The target is a LuxR C-terminal-related transcriptional regulator from the Rhizobium/Agrobacterium group.

Target sequence: MSLKILQIRPKSSGELEEMEPAPTDMSSMSVANELATLTKREKDVLRLIVQGRSAKEAAVDLAVSKRTIEVHRYNAMKKLRAKNTAQIAFRYASQLLASN

Starting nanobody, numbered sequentially along the chain: QVQLQESGGGLVQAGGSLRLSCAASGSTISNYVVDWDRQAPGKQRELVATIFPDDYTSYADSVKGRFTISRDNAKNTVYLQMNSLKPEDTAVYYCNALDPGREEPDGAYWGQGTQVTVSS

Modelled complex:
């Protein structure tokens, strides 16, 4: 079910803290625009990688060779200007995992 | 277009080492995904090692820990350092270069191959 609507919560005037801010900033929309530059296969590969799958495991999941996985990952990282998969996970995991 | 020339093969005793070279001309090799493949008589070609333009490397399980792929951009050359060689490593070794910007992995460029023979 259930719909996942990101909630916007007003902040108090002190602005620190609170602790559960809804993602409402331009970064979320910028992330979505950046991910739109990827092909479907590139997104599929990155989604598996941020879930912790190795290239070998992703190859089985997507029924392609490990080399094909590694090429898709390289192309995706180049489009996103990421140096490594940790940057991918940090910047994009939320959006990649939300889009089933 | 890129042209590739392999060298460095030969006869070596088991446990020995050899370094293969894949010299590129006509284009800058660091822009390509470069593979080393091998093919023994009567067997299918096997991917051995890959180096990507960002220096990511990948290896077949059968050679991991013994072989190292590397690139020297000043010499426009990719190397395969092969250590602890076994008779099972006997094969013709080929390099190939693939432009990763293409969405399809066609258009790869191949060298002519270099024979590696490992005797016991």
């Amino acid at each position: 079910m259930s719909l996942k609507i990101l909630q916007i919560r007003p902040k108090s005037s002190g602005e620190l803290e609170e602790m559960e801010p809804a993602p409402t900033d331009m970064s979320s929309m910028s992330v979505a625009n950046e991910l739109a530059t990827l092909t479907k296969r590139e997104k599929d590969v990155l989604r598996l990688i941020v879930q912790g799958r190795s290239a070998k495991e992703a190859a089985v999941d997507l029924a392609v060779s490990k080399r094909t996985i590694e090429v898709h990952r390289y192309n995706a990282m180049k489009k996103l200007r990421a140096k490594n998969t940790a940057q991918i996970a940090f910047r994009y995991a939320s959006q990649l995992l939300a889009s089933n | 277009q890129v042209q590739l020339q392999e060298s460095g093969g030969g006869l070596v005793q088991a446990g020995g080492s050899l370094r293969l070279s894949c010299a590129a001309s006509g284009s800058t090799i660091s822009n390509y995904v470069v593979d080393w493949d091998r093919q023994a008589p009567g067997k299918q070609r096997e991917l051995v090692a890959t180096i990507f333009p960002d220096d990511y490397t990948s290896y077949a399980d059968s050679v991991k820990g013994r072989f190292t792929i590397s690139r020297d951009n000043a010499k426009n050359t990719v190397y395969l350092q092969m250590n602890s060689l076994k008779p099972e490593d006997t094969a013709v070794y080929y390099c190939n270069a693939l432009d990763p910007g293409r969405e399809e992995p066609d258009g790869a460029y191949w060298g002519q191959g270099t024979q590696v023979t490992v005797s016991s």

All structures and binding outcomes here are computed predictions, with none measured.

Design 1 makes the mutations Y56F in CDR2 and G101D in CDR3 of the nanobody. Per the model, binding moves downward relative to the parent, meaning the best design so far, which here is the starting sequence. The parent's Y56 lies against target E70 and R73 and hydrogen bonds to R73, while G101 only grazes target N75. Phenylalanine keeps the ring but lacks the hydroxyl, and aspartate puts a charge where there was no side chain. Either could be costly, but the variant has no reliable placement on the target, so its contacts cannot be read.

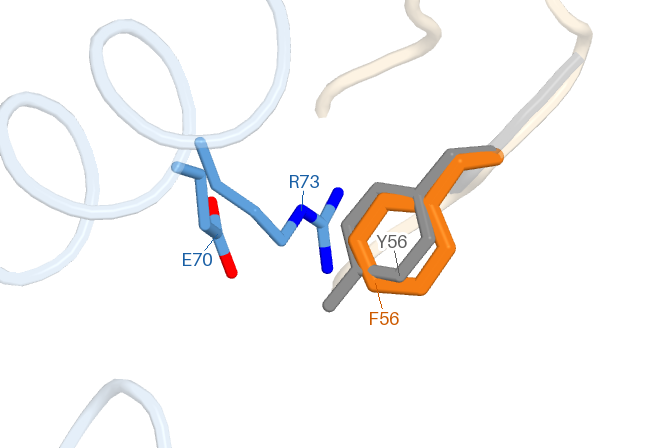
Y56F on the parent's pose near target E70 and R73, with the old side chain gray, the new one orange and target residues blue. Dashes in these pictures mark polar contacts in a single prediction; some don't hold up in repeat predictions, and the text doesn't count them.

Design 2 combines F52N in CDR2 with R102I in CDR3. For this variant, the interface is predicted to bind worse. The parent's F52 rests against target E70, V71 and Y74, whereas R102 has no lasting contact. Asparagine offers a small polar amide in place of a broad nonpolar ring, which may suit the valine and tyrosine poorly. The model does not settle on a pose, and a contribution from R102I cannot be excluded.

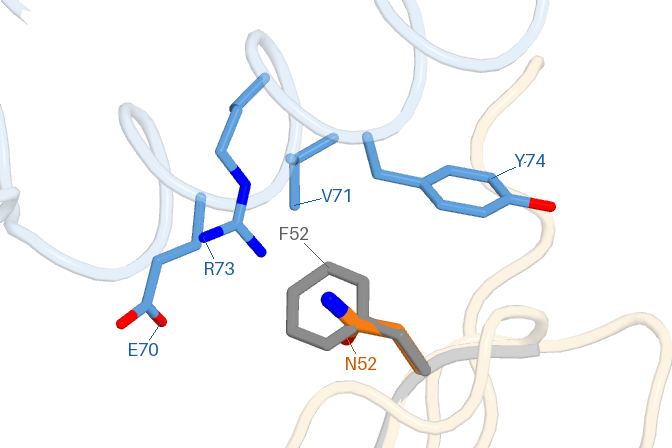
F52N on the parent's pose, with target E70, V71, R73 and Y74.

Design 3 is Y56W alone. It is predicted to hurt binding to the target. Tryptophan is still aromatic and can donate a hydrogen bond, but it is larger than tyrosine and holds its donor in a different place. No dependable pose emerges. Because this is a single mutation, it suggests that the site beside target E70 and R73 depends on tyrosine's particular shape or hydroxyl, and that aromatic character is not enough.

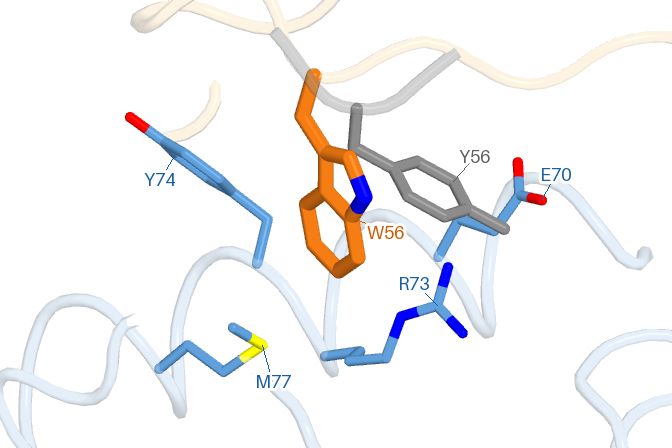
Y56W with target E70, R73, Y74 and M77.

Design 4 pairs T50D in CDR2 with L98I in CDR3. The variant shows poorer predicted binding. In the parent, T50 makes no consistent contact and L98 leans on target R67, the arginine that also forms a salt bridge with nanobody D35. Isoleucine moves the side-chain branch closer to the backbone, and aspartate adds a charge with no assured partner. The resulting pose is too uncertain to show which change matters.

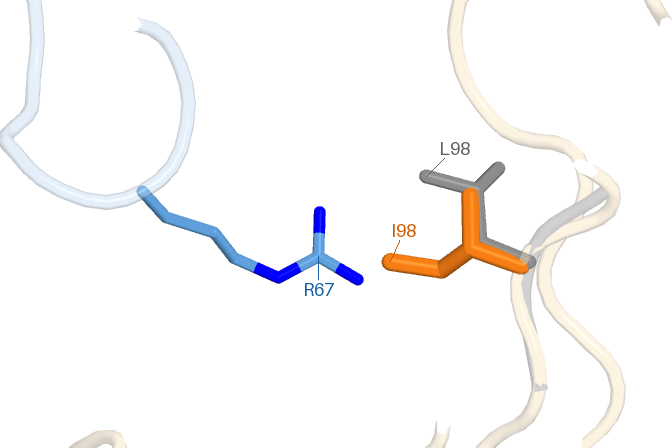
L98I on the parent's pose, with target R67.

Design 5 changes only S58V, in CDR2. Modelled binding moves downward from the parent. S58 hydrogen bonds to target K66 and E70, a job that suits a small hydroxyl able to both donate and accept. Valine's side chain can do neither, and it brings nonpolar bulk next to charged groups. The variant cannot be placed with confidence, and the missing hydrogen bonds are a likely reason.

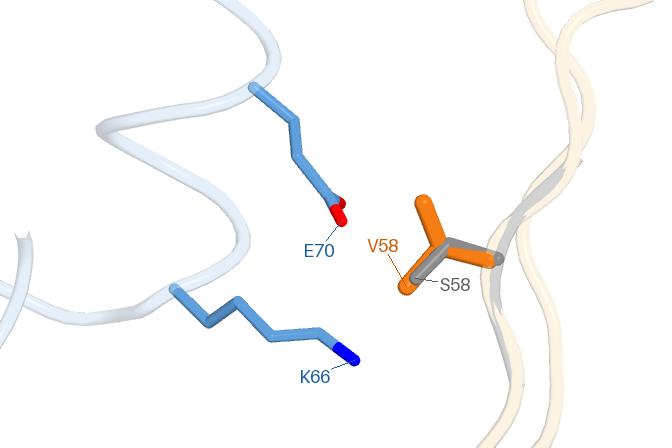
S58V on the parent's pose, with target K66 and E70.

Design 6 carries T28S in CDR1 and Y56S. For this variant, the interface is expected to bind worse, and its pose is unresolved. T28 has no regular contact with the target, so suspicion falls mainly on position 56. Serine keeps a hydroxyl, but has neither the ring that covers target E70 and R73 nor tyrosine's reach. Taken with designs 1 and 3, this hints that ring and hydroxyl are needed together.

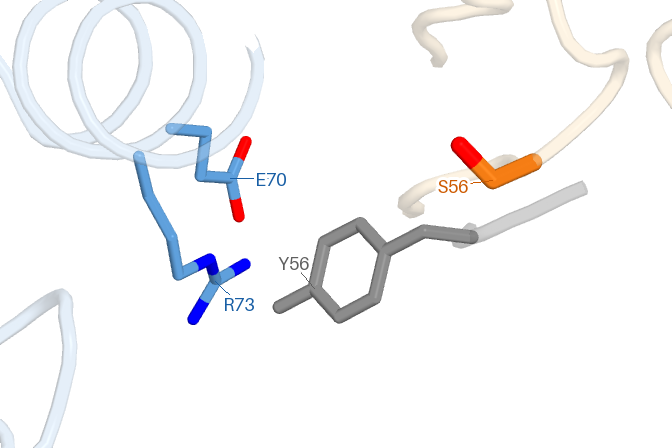
Y56S with target E70 and R73.

Design 7 brings together V33D in CDR1 with P53R and S58Y in CDR2. The set is predicted to hurt binding. In the parent, V33 brushes target R67, P53 sits against target Y74, and S58 bonds to target K66 and E70. The mutations put charges at the two nonpolar positions and carry the hydroxyl at 58 much farther from the backbone. With no trustworthy pose, the three effects cannot be separated.

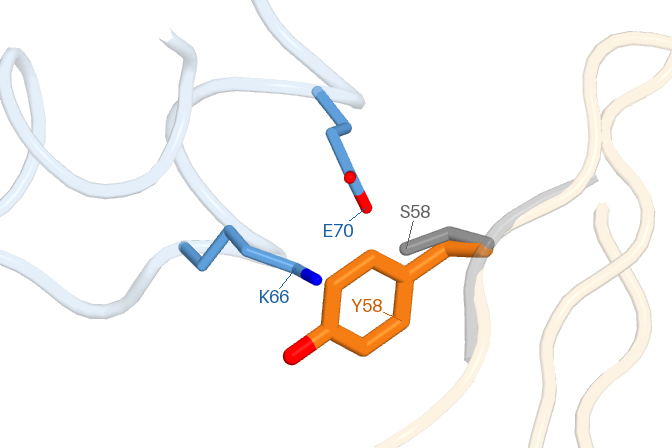
S58Y on the parent's pose, with target K66 and E70.

Design 8 makes R102A and P105L, both in CDR3. The variant shows better predicted binding and becomes the parent. Neither original residue holds a steady contact, and A102 does not either. L105, however, now packs against target V71, and the pose shifts. Leucine can reach a nonpolar surface that the compact proline does not, which is a plausible source of the gain. Removing the arginine may also help near a site rich in positive charge, and the two mutations are not tested apart.

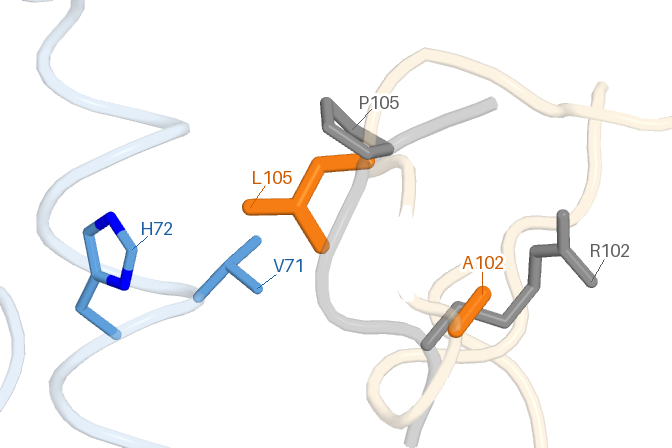
P105L and R102A, with target V71 and H72.

Design 9 adds G101S and E104D in CDR3. Per the model, binding moves upward relative to the parent, and both mutations are kept. S101 only skims target N75, as the glycine did, and position 104 stays out of steady contact with either acidic side chain. The contacts do not explain the improvement.

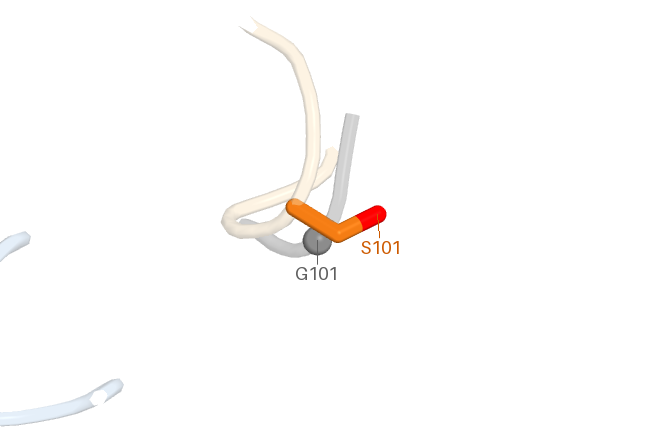
Close-up of G101S, with no target residue near enough to be drawn.

Design 10 combines T50Q, D54W and S101Y. For this variant, the interface is predicted to bind far worse. In the parent, T50 lightly touches target R67, D54 lies against target Y74, and S101 is at the edge of target N75. The variant adopts a different pose, in which Q50 hydrogen bonds to target N75, W54 lies on target R67 and E70, and Y101 has no stable partner. All three side chains are larger, and the parent's arrangement may not accommodate them. The new contacts belong to a less favorable fit, so they should not be read as gains.

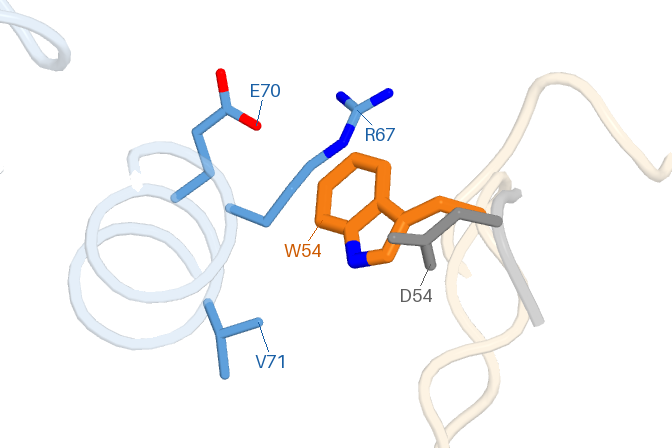
D54W with target R67, E70 and V71, the parent overlaid on the variant's pose.

Design 11 is the single mutation L98T. It is predicted to help binding, and this design becomes the parent. Where leucine only packed against target R67, threonine hydrogen bonds to it. Elsewhere, the backbone of nanobody Y59 gains a hydrogen bond to target K66. A short hydroxyl side chain appears to be a better partner for the arginine than a hydrocarbon. The isoleucine of design 4 shares threonine's branching but lacks the hydroxyl, which fits this reading, although it came with a second mutation.

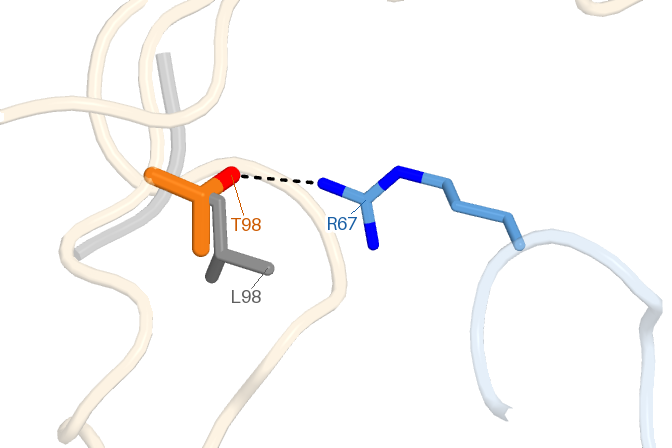
L98T with target R67.

Design 12 makes F52L in CDR2, with D106Q and A108G in CDR3. The variant shows better predicted binding, and all three mutations carry forward. L52 keeps the contact with target E70 but gives up those that phenylalanine made with target V71 and Y74, while nanobody V33 now packs against V71. Q106 comes into light contact with target R67 and T68, which the aspartate did not reach steadily, and position 108 remains uninvolved. Leucine may leave room for V33 while staying nonpolar, unlike the asparagine of design 2. No single mutation can be credited.

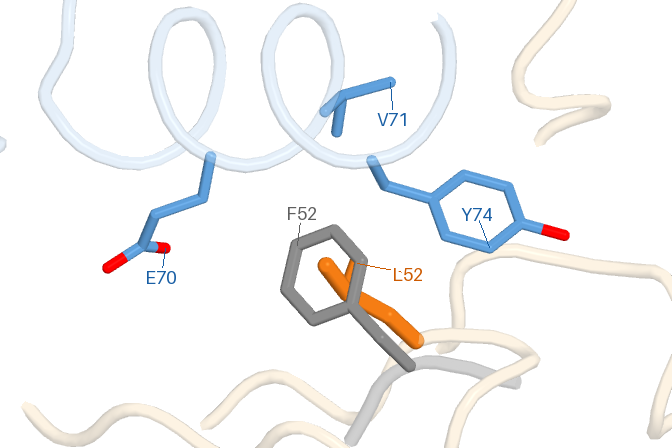
F52L with target E70, V71 and Y74.

Design 13 combines the reversal L52F with D55G and S101N. Computed binding moves downward relative to the parent. F52 regains its contacts with target V71 and Y74, but nanobody V33 loses V71, and nanobody Y56 loses its hydrogen bond to target R73. Position 55 has no steady contact before or after, and N101 grazes target N75 much as serine did. Together with design 12, this suggests that the ring at 52 makes its extra contacts at its neighbors' expense, though the other two mutations may contribute.

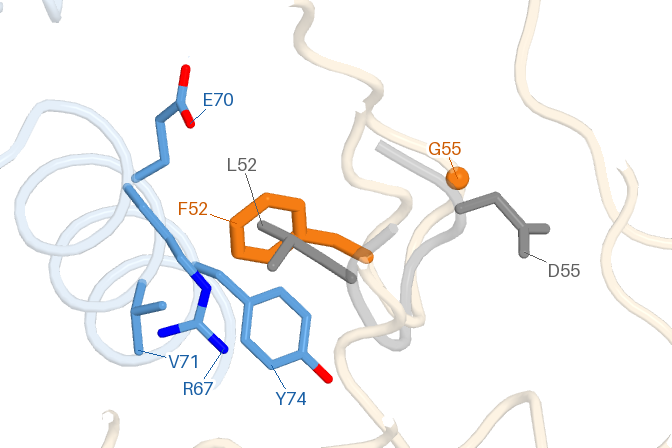
L52F and D55G, with target R67, E70, V71 and Y74.

Design 14 carries T50D, S58I and, in CDR3, N96Q. For this variant, the interface is predicted to bind far worse, and no credible pose is found. The parent's T50 and N96 both sit at the fringe of target R67, and S58 bonds to target K66 and E70. Isoleucine removes the same hydroxyl that valine removed in design 5, making it a likely contributor. Aspartate at 50 might look attractive near an arginine, but neither design containing it is favored.

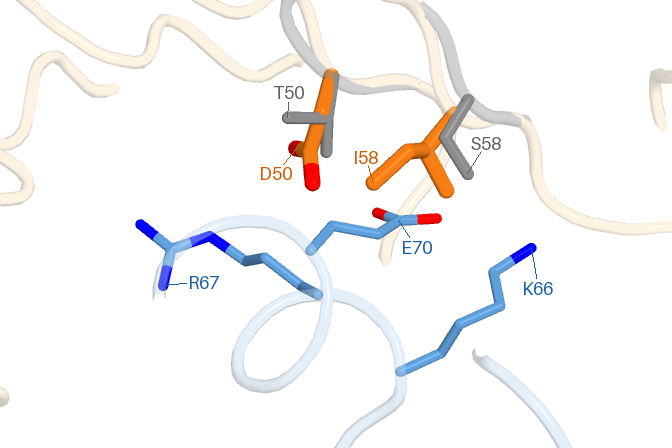
S58I and T50D on the parent's pose, with target K66, R67 and E70.

Design 15 makes T50G, P53A and N96R. The combination is predicted to hurt binding badly. G50 still just touches target R67, but A53 loses proline's contact with target Y74, and R96 loses asparagine's slight contact with R67. The pose shifts: nanobody L52 moves from target E70 to Y74, and nanobody D54 gains a hydrogen bond to Y74 and a salt bridge with target K78. Meanwhile, nanobody D35 no longer packs against R67, and Y56 loses a hydrogen bond to E70 that the parent has. Repulsion between R96 and target R67, or a looser CDR2 without its proline, could drive the shift. The new bonds evidently do not compensate.

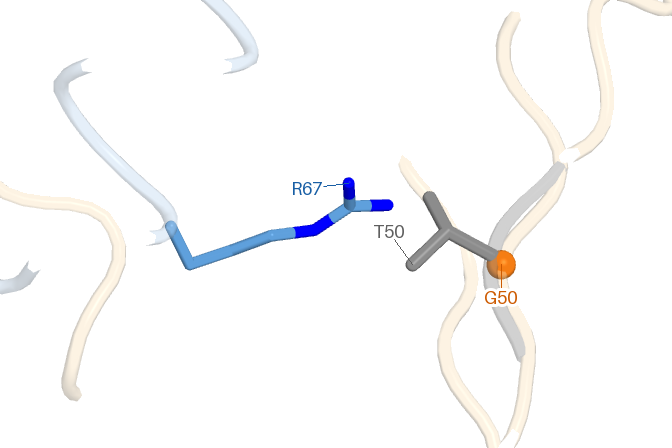
T50G with target R67, the parent overlaid on the variant's pose.

Design 16 pairs P53R with Y59F, both in CDR2. The variant shows much poorer predicted binding and has no well-defined pose. The parent's Y59 bonds to target K66 through its backbone, which phenylalanine could in principle still do. P53R is the more drastic change, replacing a rigid ring against target Y74 with a long, flexible cation near target K78. It is the likelier cause, although here, as in design 7, it is not isolated.

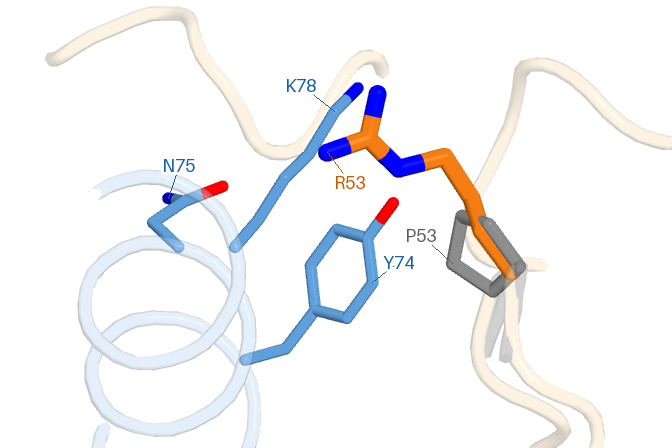
P53R on the parent's pose, with target Y74, N75 and K78.

Design 17 combines Y56R and L105E. Per the model, binding moves sharply downward from the parent. By now Y56 both packs against and hydrogen bonds to target E70 and R73, while L105 covers target V71 and bonds to target R67 through its backbone. Arginine at 56 could pair with E70 but would also face the like charge of R73, and glutamate at 105 is a poor match for valine. These remain inferences, since the model cannot place the variant reliably.

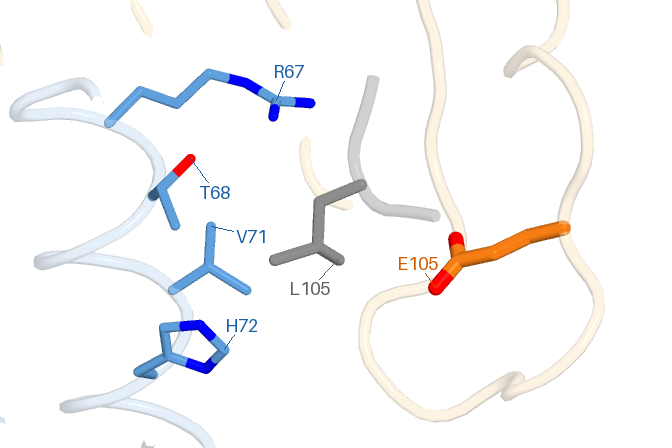
L105E on the parent's pose, with target R67, T68, V71 and H72.

Design 18 makes V33N and L105M. For this variant, the interface is expected to bind far worse, with an uncertain pose. Both original residues pack against target V71. Asparagine makes one of them polar, and methionine makes the other unbranched and more flexible. Disturbing this shared nonpolar contact may account for the drop, but the design does not show whether methionine alone would be tolerated.

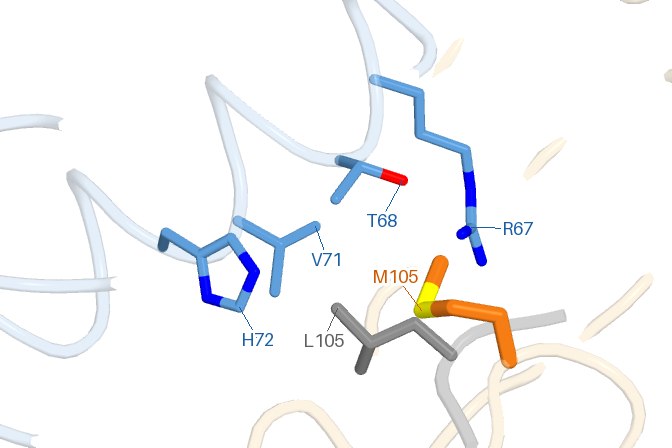
L105M on the parent's pose, with target R67, T68, V71 and H72.

Design 19 carries P53T and Y56T. The pair is predicted to hurt binding severely. The nanobody takes up a different pose, with T53 hydrogen bonding to target N75 and T56 bonding to and resting against target K79. These replace proline's contact with target Y74 and tyrosine's contacts with target E70 and R73. The small hydroxyl side chains find partners, but apparently cannot hold CDR2 in its more favorable position.

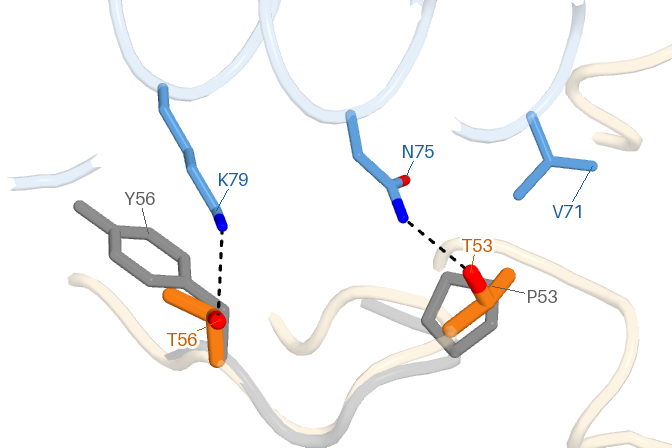
Y56T and P53T with target V71, N75 and K79, the parent overlaid on the variant's pose.

The best overall is design 12, which differs from the start by F52L, L98T, G101S, R102A, E104D, P105L, D106Q and A108G. Its predicted binding is far better than that of the starting nanobody, and its interface is modelled with confidence.

Final sequence: QVQLQESGGGLVQAGGSLRLSCAASGSTISNYVVDWDRQAPGKQRELVATILPDDYTSYADSVKGRFTISRDNAKNTVYLQMNSLKPEDTAVYYCNATDPSAEDLQGGYWGQGTQVTVSS

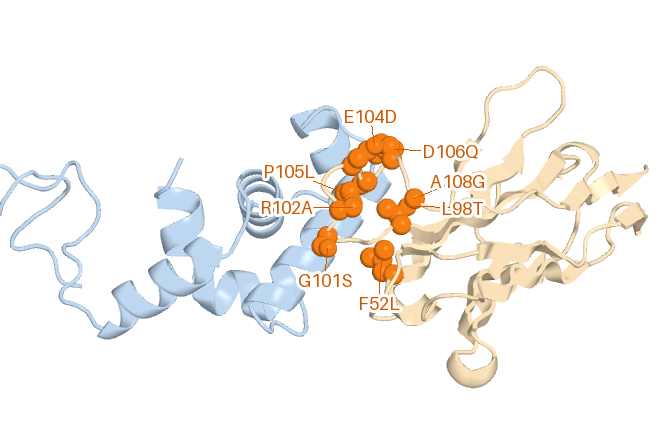
The final complex, with the target pale blue, the nanobody pale orange and the side chains that differ from the start as orange spheres.

The predictions favor a binder that follows the target's helical stretch from K66 to N75, matching its charged residues with well-placed polar groups. Target R67 takes a salt bridge from nanobody D35, packing from framework L47, and hydrogen bonds from T98 and the L105 backbone. The short hydroxyl side chain at 98 is the one gain traced to a single mutation. Target K66, E70 and R73 are served by a small hydroxyl at nanobody position 58, a tyrosine at 56 and the backbone of Y59. Every design that replaces S58 or Y56 has poorer predicted binding, including the single mutations S58V and Y56W. At the periphery, nanobody D61 forms a salt bridge with target K56, while nanobody K64 sits near the like charge of target K66, and neither position is tested.

The less polar part of the site appears to prefer nonpolar side chains of moderate size: nanobody V33 and L105 on target V71, and prolines at 53 and 100 on target Y74, where D54 also packs. The P100 backbone adds a hydrogen bond to target N75. At 52, leucine against target E70 seems to fit better than phenylalanine, though this evidence comes from combined mutations. The predictions argue against removing the hydroxyls at 56 and 58 and, less directly, against replacing P53, putting polar or charged groups against target V71, or adding positive charge near target R67. They also disfavor new contacts that come at the cost of moving the nanobody off target R67 and E70.